# Reshaping a nanobody interface against a DUF2190 protein

The target was a DUF2190 domain-containing protein from Bacillota, possibly a single domain of it. The site consisted mostly of strands, bordered by loops.

Target sequence: MNISLNGYGTGYVTLEAAEGLTEGVLAKISANHTAAAAGDGEAFIGPVLSVRDGLALCQLSGICTVAYTGGAPTLGYDMLAADASGGIKTTEAGGRTVLVTAVDSTAMTAEILL

Starting nanobody sequence: QVQLQESGGGLVQAGGSLRLSCATSTHLSSLYKVAWFRQAPGKEREFVAVLYWQPGITDYANSVKNRFTISRDNAKNTVYLQMNSLKPEDTAVYYCAALTYFASSKTVGNYNNWGQGTQVTVSS

All structures and binding outcomes here were computed, not measured. Numbering runs sequentially along each chain and follows no antibody scheme.

Initially, the binder's CDR3 loop lay against target G24–L26, P47–L49 and T65–A67, while CDR2 reached target L5, Y12, L49 and L57. All three CDRs met the acidic target residue E23. Each variant was built from and compared with the parent, meaning the best design so far.

## 1. T100V+F102M+A103L+S104R

Binder F102 sat in a hydrophobic patch of target G24, V25, L26, P47, V48, L49 and V66, its backbone hydrogen-bonded to that of T65. Binder T100 grazed target T65, while A103 and S104 grazed target E23 and G24.

My read on these changes was a probable large loss in predicted affinity. The binder could not be placed reliably. Disturbing the well-packed F102 was a plausible cause, though any of the changes could have contributed.

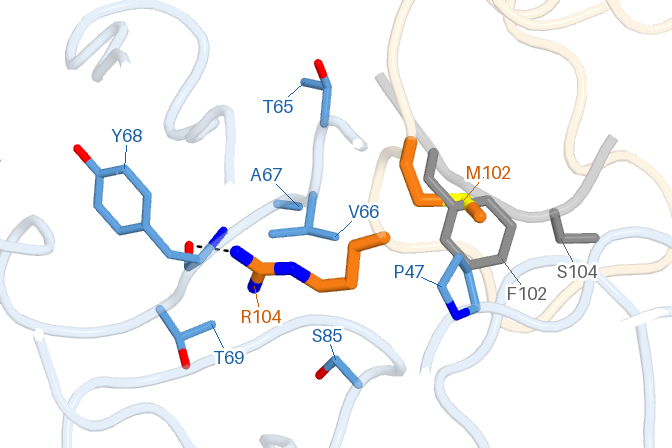
F102M and S104R with target P47, T65–T69 and S85, showing old side chains in gray, new ones in orange and target residues in blue. These views use one predicted model apiece and draw its polar contacts as dashes; the text counts only contacts that most of the models share.

## 2. K33L+S105G

Both binder residues engaged target E23: K33 through a salt bridge, S105 through backbone and side-chain hydrogen bonds.

There was reason to expect weaker binding. Neither replacement kept a steady contact, and binder Y32 and Y52 lost their hydrogen bonds to the target backbone. Binder S104 and K106 picked up contacts with target E23, apparently too little to compensate.

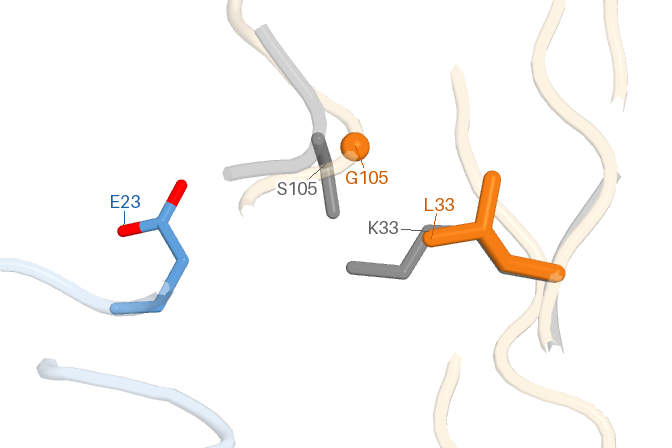
S105G and K33L with target E23.

## 3. P55V+Y101F+S104Y+K106P

Binder P55 rested on target Y12, and Y101 on target T65, A67 and T109. Binder S104 and K106 only brushed the target's E23 region.

With these changes, the binder likely ranked far below the parent in predicted binding. No dependable pose emerged. Proline restricts the backbone and might have distorted CDR3, but its effect was not isolated.

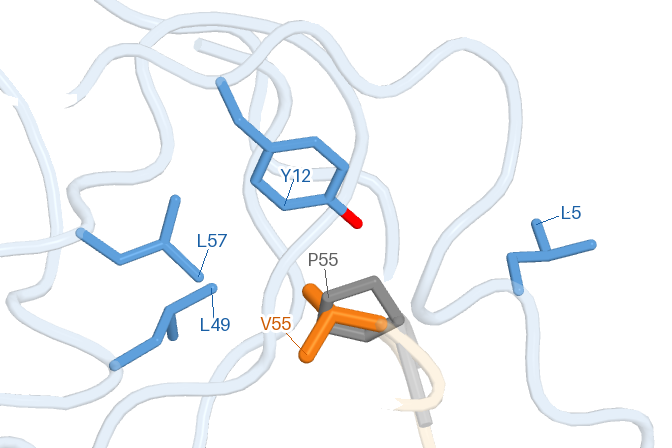
P55V with target L5, Y12, L49 and L57.

## 4. Y32W+P55T+F102Y+K106S

Binder Y32 lay against target C64 and T65, hydrogen-bonding to the latter's backbone. Binder P55 touched target Y12, F102 occupied the hydrophobic patch, and K106 skimmed target E23.

I read this as probably a large drop in computed affinity. The binding geometry was unresolved. The larger aromatics may have fitted poorly, particularly with a tyrosine hydroxyl entering nonpolar surroundings at position 102.

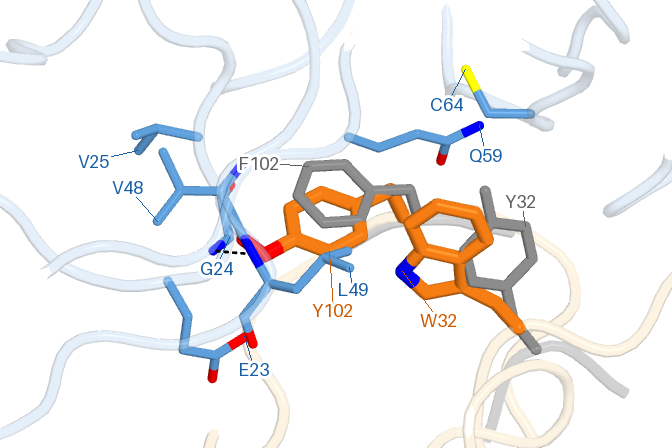
F102Y and Y32W with target E23–V25, V48, L49, Q59 and C64.

## 5. Y52L+S105Y

Binder Y52 hydrogen-bonded to target E23 and the L49 backbone, and also leaned on L49. Binder S105 hydrogen-bonded to the same glutamate.

There were grounds to expect stronger binding, and this variant became the parent. Binder L52 retained the packing on target L49, while Y105 lay against target E23 and kept the backbone hydrogen bond. Binder K33 lost its salt bridge, but S104 gained a hydrogen bond to target E23 and P55 reached target L57. Better nonpolar fit may have outweighed the lost polar contacts.

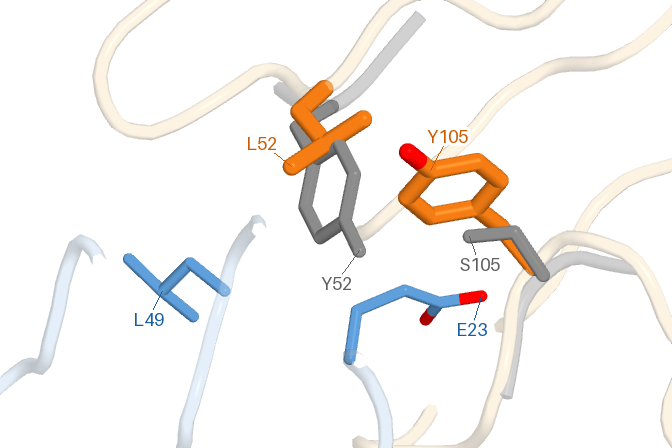
S105Y and Y52L with target E23 and L49.

## 6. S104R+Y105S

In the new parent, binder S104 and the Y105 backbone hydrogen-bonded to target E23, with the tyrosine also packed against it.

This pair likely left the binder alongside the parent in predicted binding, and was not kept. Binder R104 settled on target G24, while S105 and K33 recovered their original bonds to target E23. Binder F102 lost target L26. The gains and losses seemingly balanced, suggesting that tyrosine at 105 was dispensable.

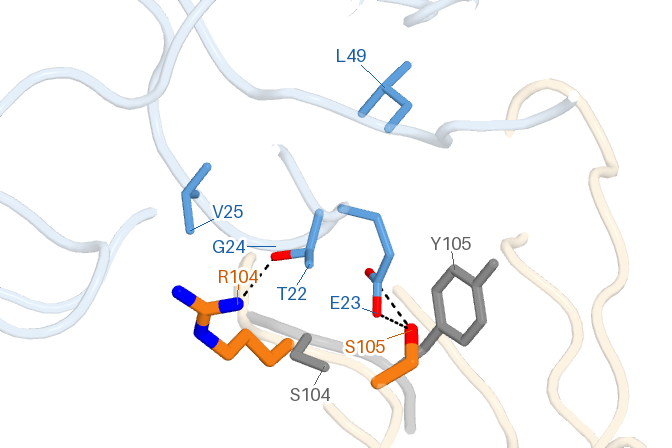
S104R and Y105S with target T22–V25 and L49.

## 7. L31R+P55Q+Y101F+F102W

Binder L31 had no stable contact, and P55 touched target Y12 and L57. Binder Y101 covered target T65, A67 and T109, beside F102 in the hydrophobic patch.

My reading was a probable steep fall in predicted affinity. The model offered no trustworthy pose. Tryptophan may have been too bulky for the patch, although the accompanying changes left the cause open.

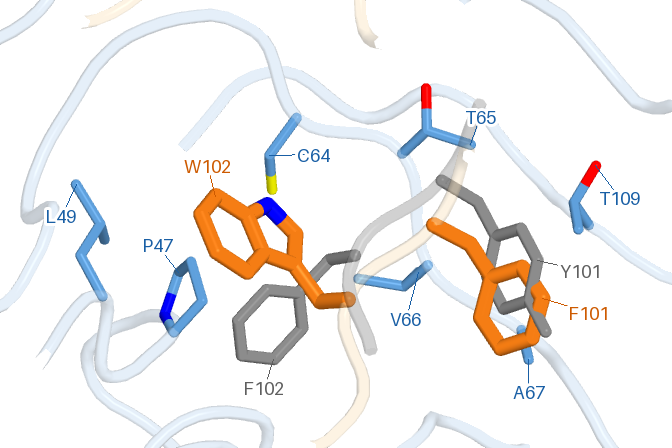
F102W and Y101F with target P47, L49, C64–A67 and T109.

## 8. S29T+L52W+Y101H+Y105Q

Binder S29 grazed target N6. Binder L52, Y101 and Y105 packed against target L49, the T65/A67/T109 surface and E23, respectively.

There was reason to expect much weaker binding. Without a reliable pose, contacts could not explain the result, though several packing side chains had changed size or polarity at once.

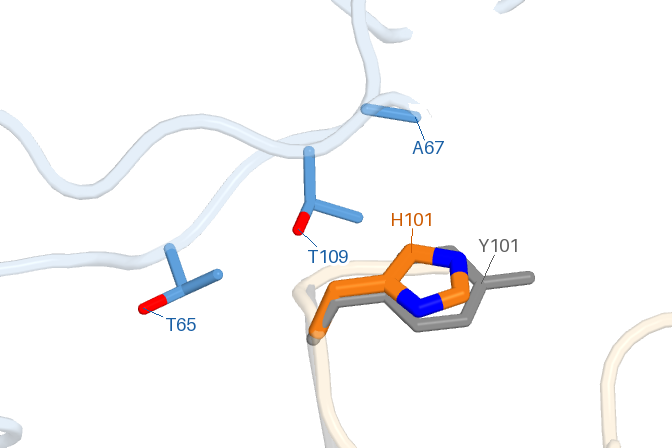
Y101H with target T65, A67 and T109.

## 9. P55Y+S104R

Binder P55 sat against target Y12 and L57, while S104 hydrogen-bonded to target E23.

With this pair, predicted binding likely fell far below the parent's. Binder Y55 packed against target Y12 and L49 and hydrogen-bonded to Q59, and binder R104 traded the E23 bond for contact with target G24. Meanwhile, binder L52 lost target L49 and F102 lost target L26. The attractive new contacts may have come at the expense of existing packing.

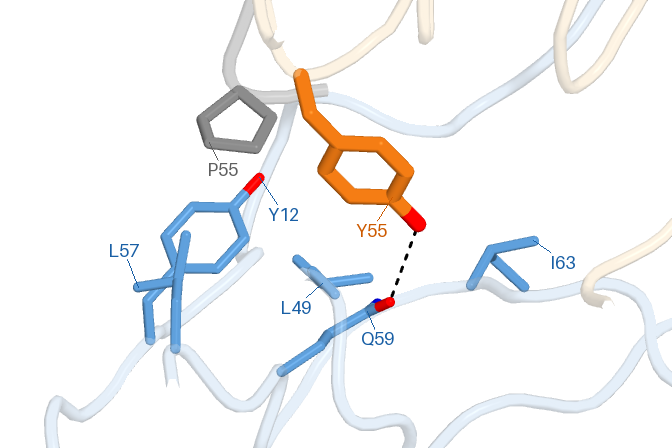
P55Y with target Y12, L49, L57, Q59 and I63.

## 10. I57V+Y101S+S104Q+K106V

Binder I57 lightly touched target S50 and L57, and Y101 covered target T65, A67 and T109. Binder S104 hydrogen-bonded to target E23, which K106 brushed.

I took this as a probable large loss in modelled affinity. The complex had no well-defined arrangement. Serine could hardly cover the surface that a tyrosine ring had, making Y101S a reasonable but unproven suspect.

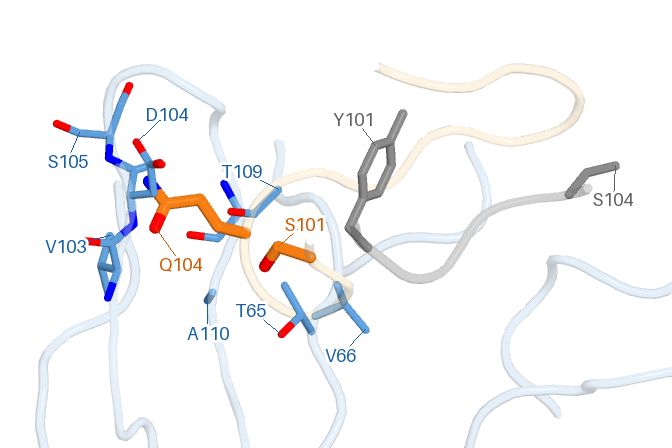
Y101S and S104Q, laid onto the earlier design's pose, with target T65, V66, V103–S105, T109 and A110.

## 11. L52R+W53I+Q54P+Y105A

Binder L52 rested on target L49, and Y105 on target E23. Binder W53 lacked a steady contact, while Q54 skimmed target G7, Y12 and L49.

Much weaker binding was to be expected. The binder's new R52 formed a salt bridge with target E23, as did binder K33, but it also approached the target's own R52. Binder A105 kept only the backbone bond, S104 lost its hydrogen bond, and F102 lost target L26 and V66. Charge repulsion and poorer packing plausibly outweighed the salt bridges.

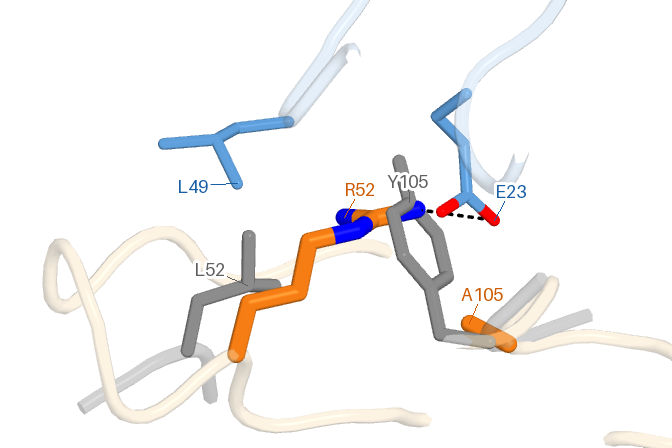
L52R and Y105A with target E23 and L49.

## 12. S29R+Y105L

Binder S29 barely reached target N6, whereas Y105 held target E23 through packing and a backbone hydrogen bond.

The variant likely ranked far below the parent in computed binding. No credible pose was found, so I could not distinguish a poorly accommodated arginine from an unsuitable leucine beside the glutamate.

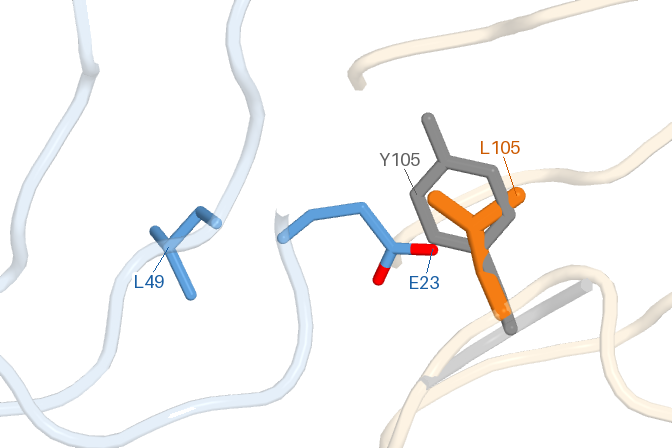
Y105L with target E23 and L49.

## 13. P55Y+F102L+S104R+Y105S

Binder P55 contacted target Y12 and L57, F102 filled the hydrophobic patch, and S104 and Y105 engaged target E23.

My read was a probable gain in predicted affinity, and all four changes were carried forward. Binder Y55 packed against target G7, Y12, L49 and Q59, hydrogen-bonding to Q59. Binder L102 gave up target V48 and L49 but kept the rest of the patch and the T65 backbone bond. Binder R104 hydrogen-bonded to target T22, while S105 and K33 regained their side-chain bonds to target E23.

P55Y+S104R had fared badly in variant 9, so adding F102L+Y105S reversed the outcome. Perhaps the smaller side chains let both loops settle together.

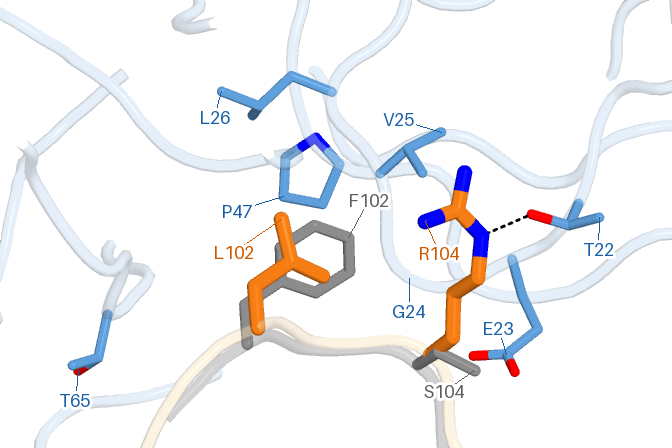
F102L and S104R with target T22–L26, P47 and T65.

## 14. L31Y+Y55F+Y101Q+A103S

Binder Y55 hydrogen-bonded to target Q59 amid its packing contacts, and Y101 spanned target T65–A67 and T109. Binder L31 grazed target S4, and A103 grazed target E23 and G24.

There was reason to expect a sharp weakening of binding. Binder F55, lacking the hydroxyl, lost the bond to target Q59, and Q101 retained only target T65 and T109. Binder Y31 and S103 added no firm contact. The losses at 55 and 101 seemed the likeliest causes.

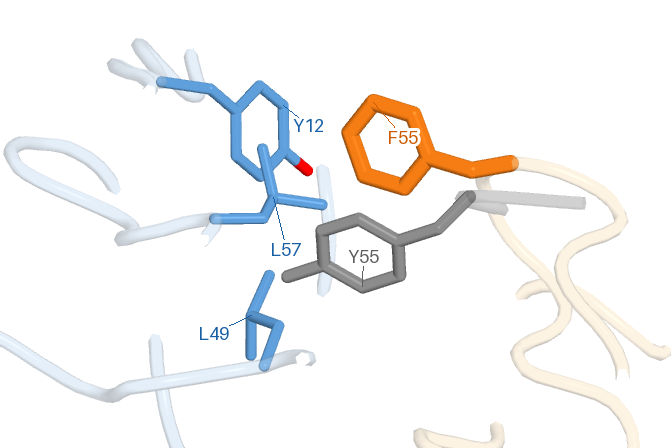
Y55F with target Y12, L49 and L57, the old binder laid onto the new pose.

## 15. W53I+Y55H

Binder W53 made no lasting contact. Binder Y55 touched target G7, Y12 and L49 and hydrogen-bonded to Q59.

With this pair, the binder likely ranked above the parent in predicted binding, and replaced it. Binder H55 hydrogen-bonded to both target Y12 and Q59, packing against them and L49, while binder I53 remained unengaged. Histidine's compact ring, with two nitrogens, probably suited these polar partners, though an indirect contribution from W53I remained possible.

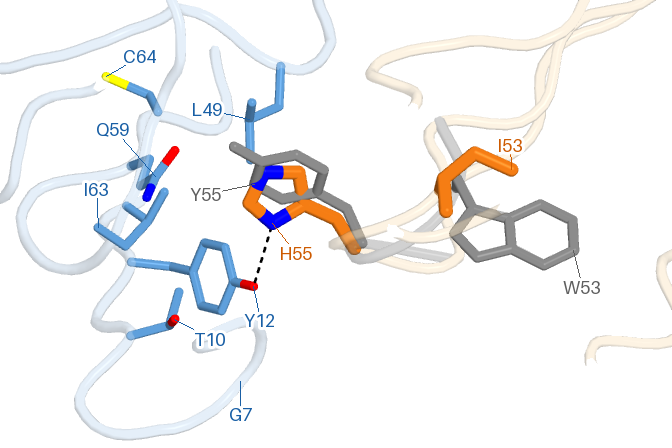
Y55H and W53I with target G7, T10, Y12, L49, Q59, I63 and C64.

## 16. H55P+R104S

These changes restored starting residues. Binder H55 had hydrogen-bonded to target Y12 and Q59, and R104 had bonded to target T22 while resting on G24.

I read the reversal as probably a large loss in predicted affinity. Binder P55 kept only packing on target Y12, S104 scarcely touched the target, and Q54 lost a hydrogen bond to the target's I63 backbone. Removing polar anchors from both loops probably explained the decline.

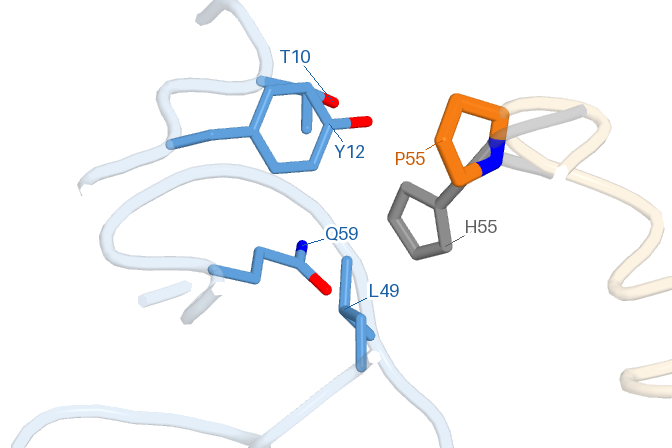
H55P with target T10, Y12, L49 and Q59.

## 17. L102G+R104I

Binder L102 occupied the hydrophobic patch, and R104 engaged target T22 and G24.

There were grounds to expect far weaker binding. The binder's placement became uncertain. Glycine offers no side chain to bury and loosens a loop, while isoleucine cannot replace arginine's side-chain hydrogen bonding; either could have mattered.

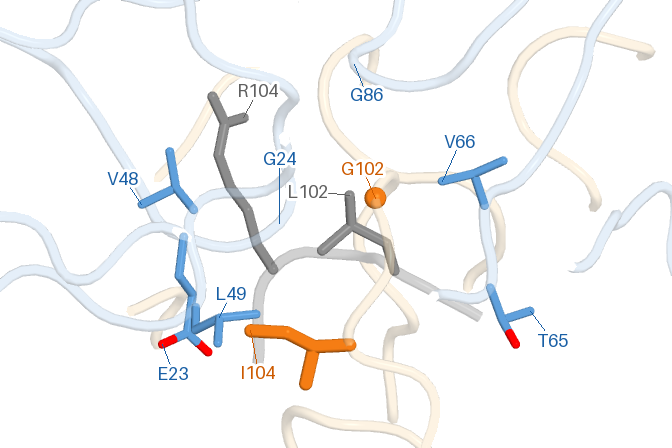
L102G and R104I with target E23, G24, V48, L49, T65, V66 and G86.

## 18. Q54D+I57F+L102F+R104S

Binder Q54 touched target N6 and hydrogen-bonded to the I63 backbone, while binder I57 lay on target L49 and L57. Binder L102 sat in the patch, and R104 held target T22 and G24.

These changes likely put the binder far below the parent in modelled binding. Binder D54 lost steady contact, and Y101 lost target V66. Binder F57 added target Y12, F102 added target V48, and S104 bonded to target E23 in place of T22. Extra aromatic packing apparently could not offset what was lost.

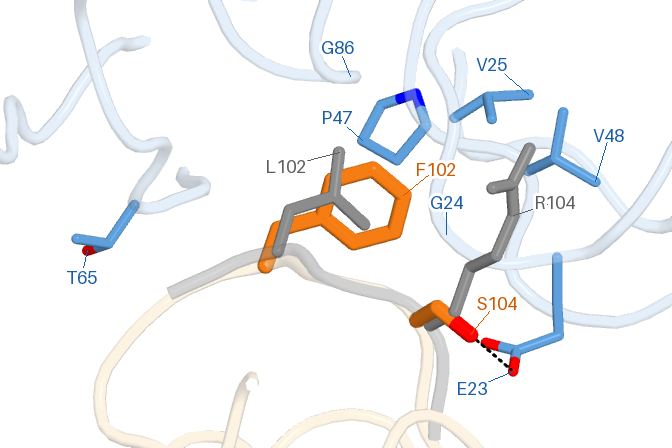
L102F and R104S with target E23–V25, P47, V48, T65 and G86.

## 19. L52F+Q54F

Binder L52 packed against target L49, and Q54 engaged target N6 and the I63 backbone.

My read was a probable loss in predicted affinity. Binder F52 still touched target L49, while F54 shifted to target T10. Phenylalanine's side chain could not make glutamine's hydrogen bond, a plausible cost, although added bulk at 52 might also have hurt.

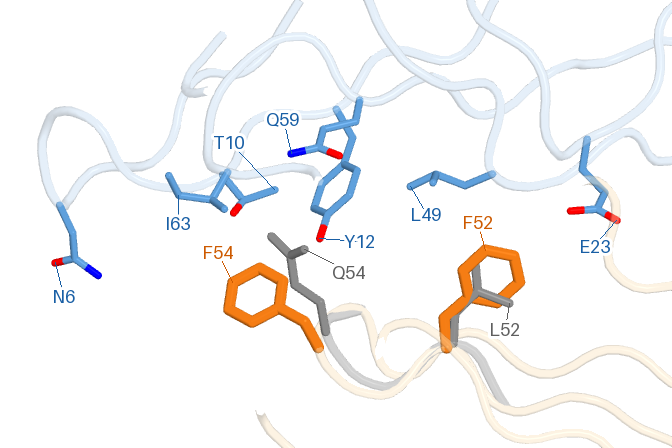
Q54F and L52F with target N6, T10, Y12, E23, L49, Q59 and I63.

## The resulting design and the target's preferences

Variant 15 was the best overall, carrying Y52L+W53I+P55H+F102L+S104R relative to the start. Its predicted binding was far better than the starting design's, and its interface was modelled with confidence.

Final sequence: QVQLQESGGGLVQAGGSLRLSCATSTHLSSLYKVAWFRQAPGKEREFVAVLLIQHGITDYANSVKNRFTISRDNAKNTVYLQMNSLKPEDTAVYYCAALTYLARSKTVGNYNNWGQGTQVTVSS

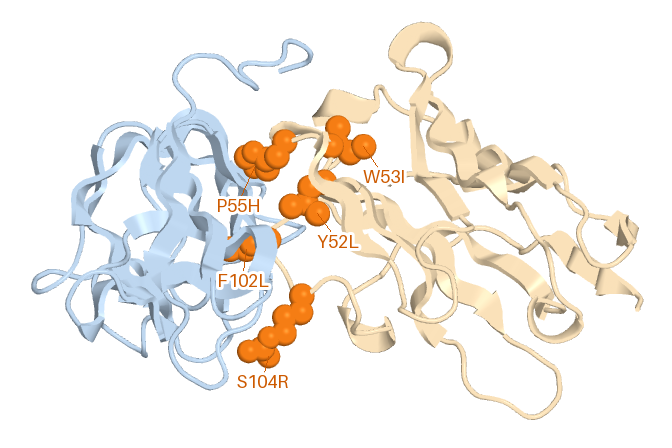
The final complex, with the target pale blue, the binder pale orange and side chains that differ from the start as orange spheres.

The predictions favored a hydrophobic CDR3 center: leucine at binder 102 against target G24–L26, P47 and V66, its backbone paired with T65, and tyrosine at binder 101 across target T65–A67 and T109. Phenylalanine also fitted at 102. Around this center, they favored polar partners, with binder K33 and S105 holding target E23 and binder R104 reaching target T22.

In CDR2, they favored aliphatic side chains at binder 52 and 57 against target L49, glutamine at 54 for the target's I63 backbone, and histidine at 55 for target Y12 and Q59. Binder Y32 added packing on target C64 and T65, and the binder's T58 backbone bonded to target R52.

They argued against replacing binder Y101, putting glycine, methionine, tyrosine or tryptophan at 102, placing positive charge at 52, or stripping hydrogen-bonding groups from 54 and 55. Because changes always came in groups, these preferences were inferences, and as variants 9 and 13 showed, a side chain's predicted value depended on the changes around it.